A binder for this site on the DNA-damage-inducible protein D family protein from Bacteroidota faced a problem of mixed chemistry. The largely helical surface held aromatic and aliphatic side chains alongside charged residues and exposed backbone. Covering greasy groups tends to help binding, but any polar group stripped of its water along the way needs a new partner.

The target sequence was: MKAEEIKALFKKFEKAAQEVEGIECWSARELQTLLGYSQWRNFELIIQKAKVSCSSVGENIAYHFADVSKMVSIGSGAEKQIDDLLLTR

The starting design, an 83-residue helical minibinder, was: PRLDYAIAVGQDPFEGAAKNAKENGEDIDEAQKPAMTFALLLAAANKKVEKEVDEALEELASGKEKDISKLFKRYVKKLEKKQ

Each mutant was built from the running best and compared with it. All structures and binding changes here were predicted by a computer model, and none was measured.

## D4K

The first edit reversed the charge of binder D4, which lay against target V57 near the beginning of helix 1. Predicted affinity fell, so the starting design remained the running best.

The lysine still touched target V57, but nearby binder R2 lost its salt bridge to target E59 and moved its hydrogen bond from the backbone of target V57 to that of R89. A second positive charge may have pushed the arginine aside.

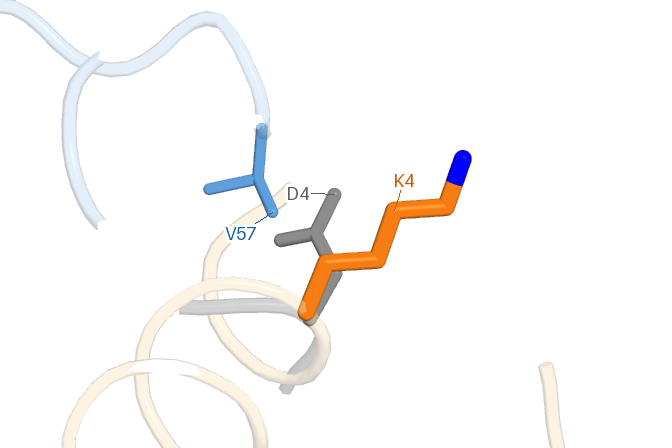
Binder edit D4K beside target V57, with the old side chain in gray, the new one in orange and the target in blue. Dashes in these pictures mark polar contacts in a single prediction; the discussion ignores those that don't recur across predictions.

## K33M

Binder K33, on helix 2, rested against target M1 and was changed to methionine. The result was a far poorer predicted binder.

The model could not place it reliably on the target. Methionine is about as long as lysine but uncharged, so the charge may have mattered, although the original contact did not show why.

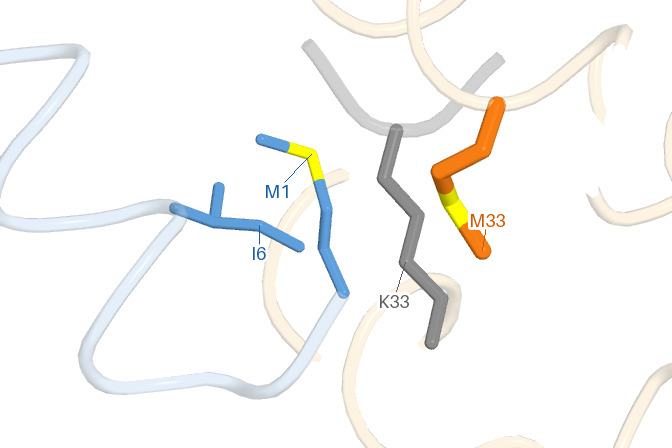
Binder edit K33M with target M1 and I6.

## Y5F

The ring of binder Y5 sat against target C54, E59 and H64, and the residue hydrogen-bonded to the backbone of target T88. Phenylalanine removed only its hydroxyl. The calculation strongly disfavored this mutant.

No dependable binding geometry emerged. The hydroxyl probably anchored the ring through that backbone bond, something an aromatic surface alone could not replace.

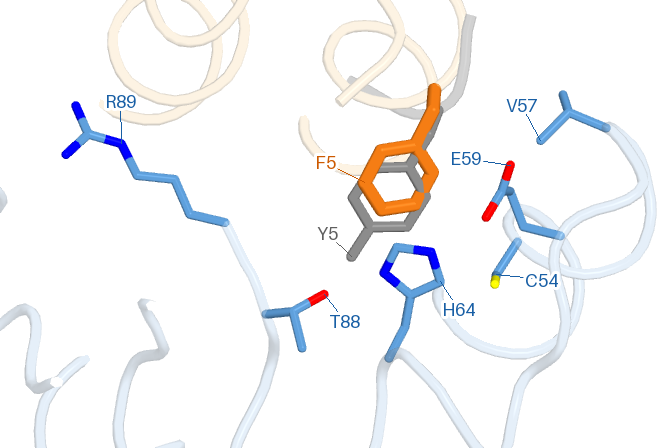
Binder edit Y5F, overlaid on the earlier pose, with target C54, V57, E59, H64, T88 and R89.

## E15W

Tryptophan replaced binder E15, a helix 1 residue that only grazed target K49. A large predicted loss followed.

The new ring found no consistent partner. Elsewhere, binder V9 left target C54, binder L41 left target R89, and binder F38 traded target W26 for L35. The added bulk or lost charge seems to have disturbed the fit with little in return.

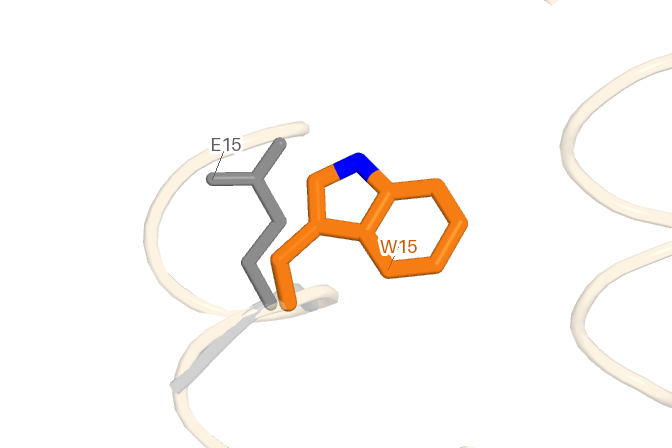
Binder edit E15W, with the old binder overlaid on the new pose and no target residue near enough to draw.

## Y5A and P34V

This mutant cut binder Y5 back to alanine, removing the ring beside target C54, E59 and H64. It also put valine in place of binder P34, which touched target M1 and L9. By the model, it was much less likely to bind.

The binder shifted on the target. Its A5 made no lasting contact, its V34 met target I46, and its R2 and E30 lost their hydrogen bonds to target backbone. Losing the tyrosine was a plausible cause, given Y5F, but the two effects could not be separated.

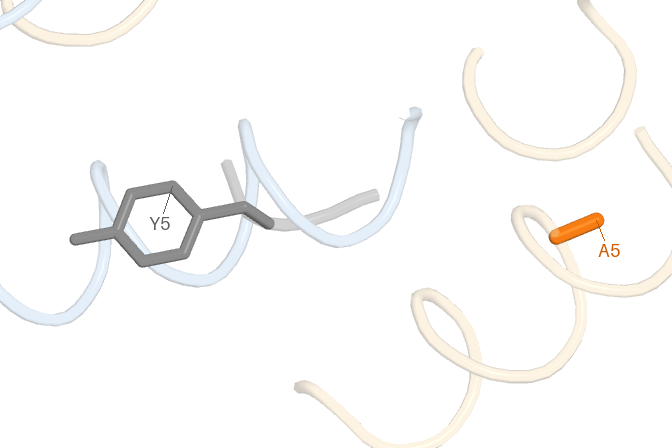
Binder edit Y5A, with the old binder overlaid on the new pose and no target residue within drawing range.

## L41P

Binder L41 nestled among target F10, F13, E14, W26 and R89 before it was changed to proline. Predicted affinity dropped steeply.

The modelled complex was too uncertain to interpret. Proline lacks both leucine's reach and the backbone NH that a helix uses, so it likely emptied an aromatic patch and distorted helix 2 at once.

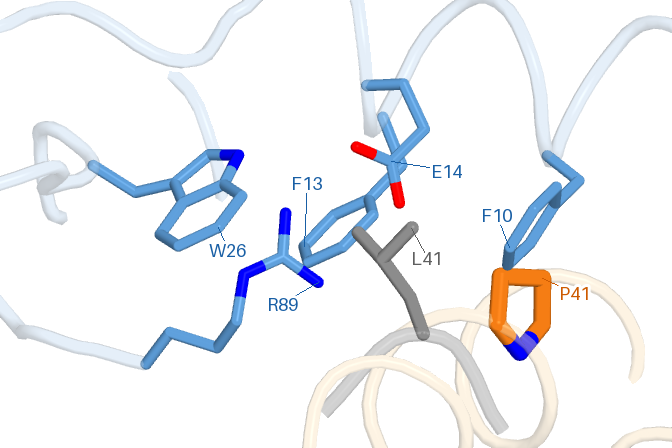
Binder edit L41P among target F10, F13, E14, W26 and R89.

## Y5A and E30Y

Alanine again replaced binder Y5, the partner of target T88, while tyrosine replaced binder E30, which hydrogen-bonded to the backbone of target M1. The pair was heavily disfavored by the calculation.

Neither new residue could be located with confidence. Removing polar anchors at two separate parts of the interface may have loosened the whole binder, though each edit's share was unknown.

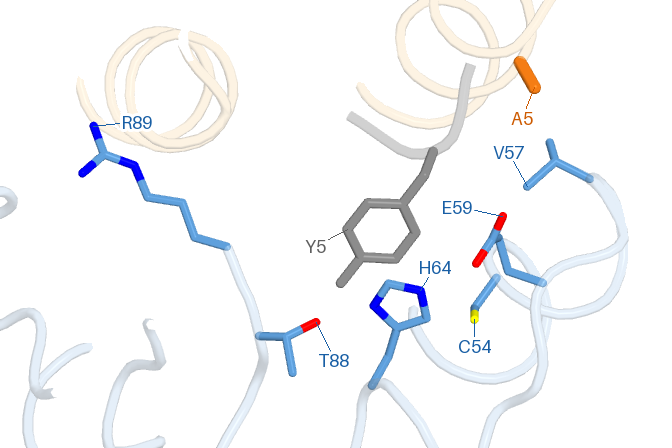
Binder edit Y5A, overlaid on the earlier pose, with target C54, V57, E59, H64, T88 and R89.

## D4T

Here binder D4, next to target V57, became a neutral, branched threonine. This made a much poorer predicted binder.

The model found no convincing placement for it. Both lysine and threonine removed a negative charge near the start of a helix, where such a charge is often stabilizing. Aspartate may therefore have helped by organizing this end of the binder.

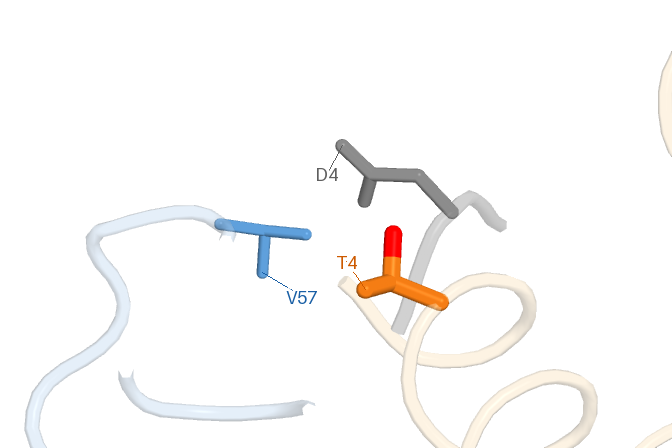
Binder edit D4T beside target V57.

## N20M and F38I

Binder N20, lying against target Y37, became methionine. Binder F38, which met target F13, W26 and L31, became isoleucine. Together they brought a large predicted loss.

The new contacts could not be trusted. Isoleucine may have filled the hydrophobic patch less well than a broad ring, but the loss of the polar asparagine could also have contributed.

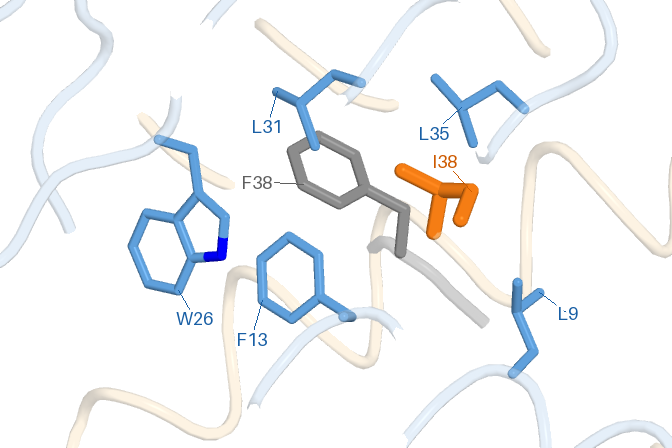
Binder edit F38I with target L9, F13, W26, L31 and L35.

## L40V

Binder L40 made only glancing contact with target F10 and was shortened to valine. Predicted affinity fell sharply.

No reliable arrangement was found, and so slight a contact did not explain so large an effect. The longer side chain may have supported the binder's own fold.

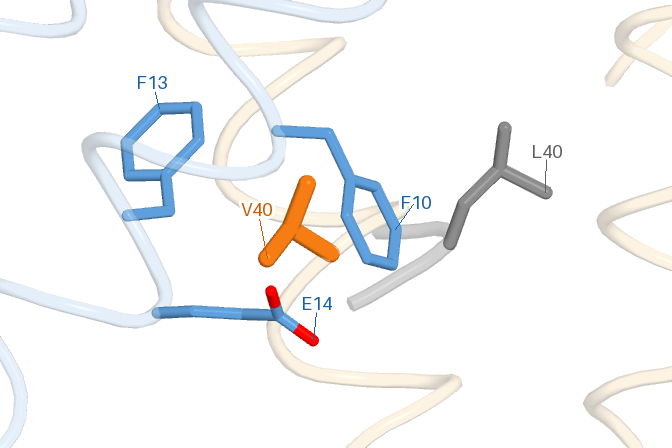
Binder edit L40V, overlaid on the earlier pose, with target F10, F13 and E14.

## Y5Q and A44Y

Glutamine replaced binder Y5 in its niche by target C54, E59 and H64. Tyrosine replaced binder A44, which just brushed target F10 and R89. The model judged the mutant far less likely to bind, and the starting design was still the running best.

The binder's position was left unresolved. Glutamine can hydrogen-bond but has no ring, and the new tyrosine may have been too bulky for its place. Either could have been responsible.

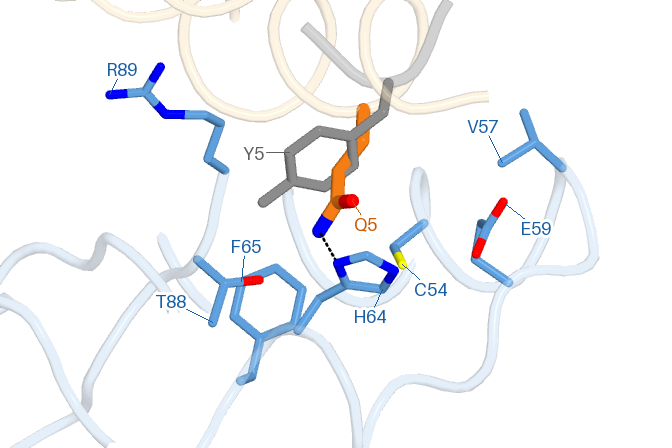
Binder edit Y5Q with target C54, V57, E59, H64, F65, T88 and R89.

## P13F

Binder P13, within helix 1, touched target I46 and was changed to phenylalanine. Predicted affinity rose, and this mutant became the running best.

The ring kept target I46 and reached target L35, F43 and L87. Binder V9 moved from target C54 to A50, while binder D12 gave up its hydrogen bond to that alanine's backbone. Phenylalanine probably filled a hydrophobic hollow that proline had left open, and removing proline may also have steadied the helix.

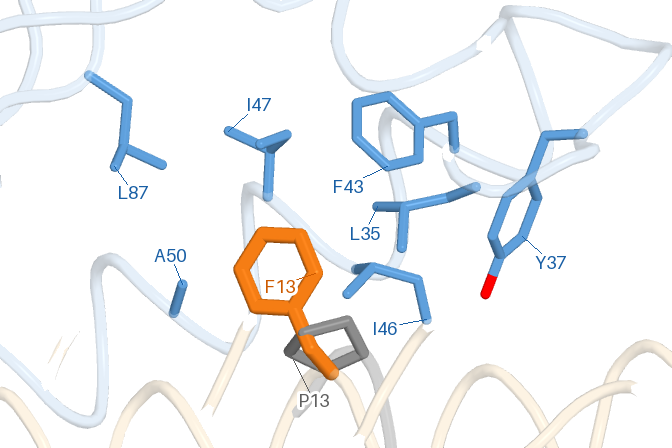
Binder edit P13F among target L35, Y37, F43, I46, I47, A50 and L87.

## P34R and A35H

With P13F in place, two neighbors on helix 2 changed. Binder P34, now touching target M1, L9 and L35, became arginine, and binder A35, which skimmed target L35, became histidine. The mutant was a better predicted binder, and both edits were carried forward.

Arginine kept the proline's contacts and added a hydrogen bond to the backbone of target L35. Histidine settled against target L35 and Y37, hydrogen-bonding to the latter. Binder N20 and E23 gained bonds to the backbone of target G36 and S38, respectively, though some contacts vanished, including that of binder F38 with target W26. A fuller polar network around this target loop likely helped, but the credit belonged to the pair.

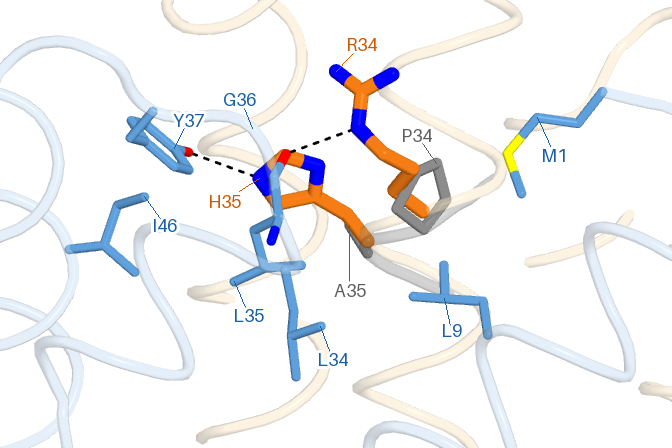
Binder edits P34R and A35H with target M1, L9, L34, L35, G36, Y37 and I46.

## R34K

Lysine replaced binder R34, which lay along target M1, L9 and L35 and bonded to the leucine's backbone. Predicted affinity was essentially unchanged, so the running best kept arginine.

Lysine touched the same residues without the hydrogen bond, and binder G16, N20 and E23 lost bonds to the target loop from G36 to S38. Those particular bonds were apparently dispensable, and a long, positively charged side chain may have been enough here.

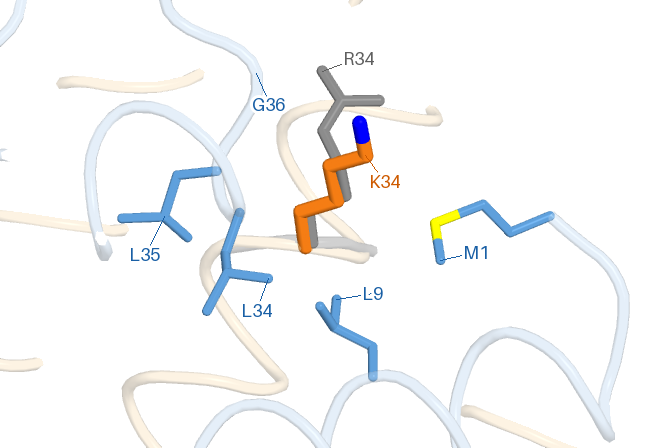
Binder edit R34K with target M1, L9, L34, L35 and G36.

## R34M and L60Y

Binder R34, beside target M1, L9 and L35, became methionine, while binder L60, which met target I6 from helix 3, became tyrosine. The predicted loss was large.

The model gave no trustworthy complex. A need for charge at binder position 34 was doubtful as a full explanation, since uncharged proline had been tolerated there. The tyrosine might have crowded target I6, but neither edit was tested alone.

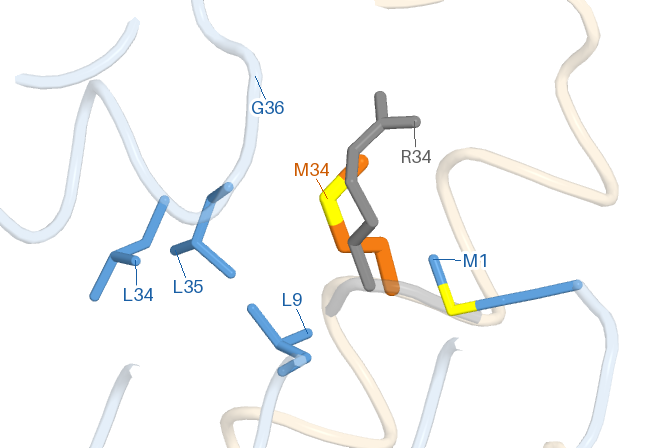
Binder edit R34M with target M1, L9, L34, L35 and G36.

## F13S and H35Y

Serine replaced binder F13, which sat against target L35, F43 and I46. Tyrosine replaced binder H35, the partner of target L35 and Y37. The calculation disfavored this combination by a wide margin.

Serine scarcely reached target I46, and the tyrosine now leaned on that residue instead of the histidine's partners. Binder F38 and L42 picked up target W26, but several helix 1 contacts disappeared. The result was consistent with an emptied hydrophobic hollow, a weakened hold on the target loop, or both.

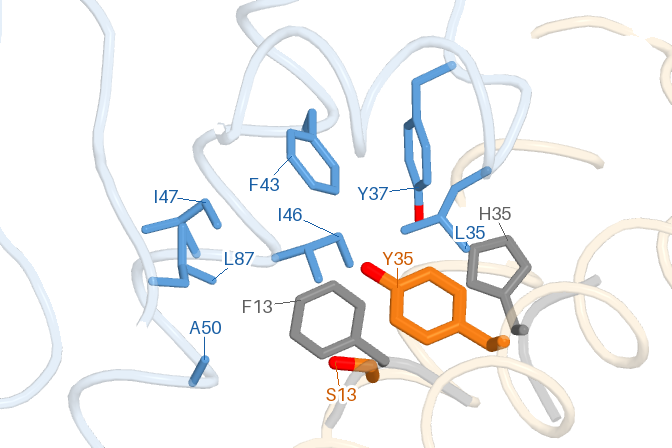
Binder edits F13S and H35Y with target L35, Y37, F43, I46, I47, A50 and L87.

## Y5L and F38I

Two rings gave way to aliphatic side chains. Binder Y5, which touched target C54, E59, H64 and R89 and bonded to target T88, became leucine. Binder F38, against target F13 and L31, became isoleucine. This was a far poorer predicted binder than the running best.

Leucine retained target C54, E59 and H64 but lost target R89 and the hydrogen bond. Isoleucine met target L9, F13 and L35, and binder E30 ended up near the like-charged target E5. The missing bond echoed Y5F, although altered packing and charge repulsion may have added to the cost.

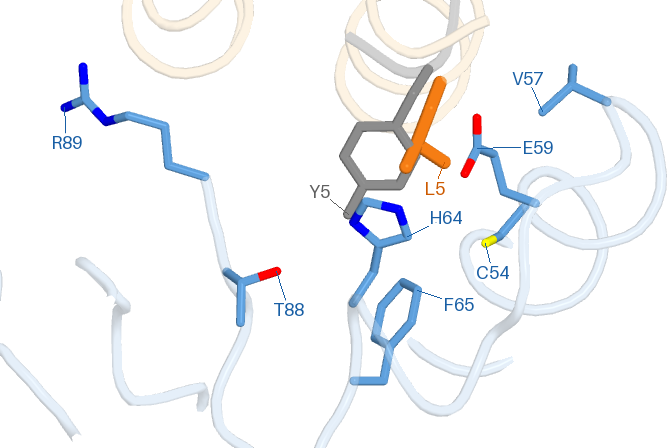
Binder edit Y5L with target C54, V57, E59, H64, F65, T88 and R89.

## L40I

Binder L40, at the fringe of target F10, was swapped for its isomer isoleucine. The calculation showed no real preference, and leucine stayed.

Contact with target F10 remained marginal, while binder E23 gained a contact with target Y37. Isoleucine branches near the backbone just as valine does, so the earlier loss with L40V may have reflected size more than branching. That edit was made in the starting design, however, which may have been less forgiving.

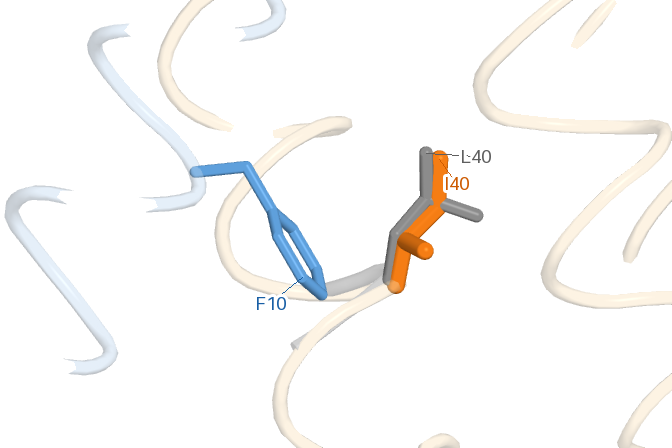
Binder edit L40I beside target F10.

## The overall best

The best design carried P13F, P34R and A35H. It was a far better predicted binder than the start, with a confidently modelled interface.

Its sequence was: PRLDYAIAVGQDFFEGAAKNAKENGEDIDEAQKRHMTFALLLAAANKKVEKEVDEALEELASGKEKDISKLFKRYVKKLEKKQ

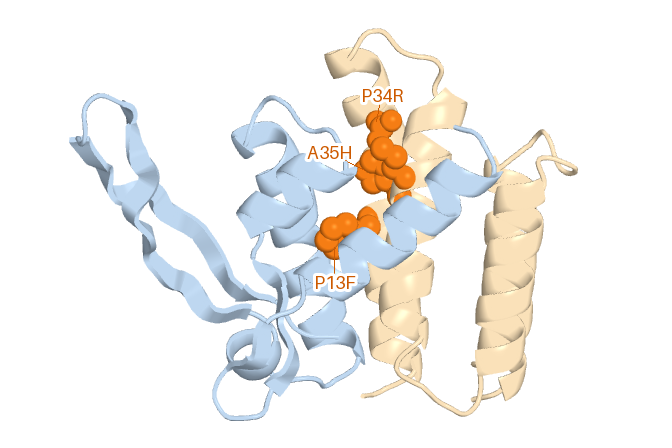
The final complex, with the target in pale blue, the binder in pale orange and the side chains changed by P13F, P34R and A35H as orange spheres.

On the binder's first helix, the predictions favored a large hydrophobic ring at position 13, facing target L35, F43 and I46, and tyrosine at position 5, able to bond to the backbone of target T88. On the second, they favored hydrophobic F38 and L41 against the patch around target F13. Arginine or lysine at binder position 34, paired with histidine at 35, suited the region around target L35 and Y37.

The predictions disfavored every mutant that replaced binder Y5, as well as proline at position 41, tryptophan at 15 and valine at 40. They also favored keeping the binder's charged D4 and K33, whose modest contacts gave little warning of the computed cost of replacing them.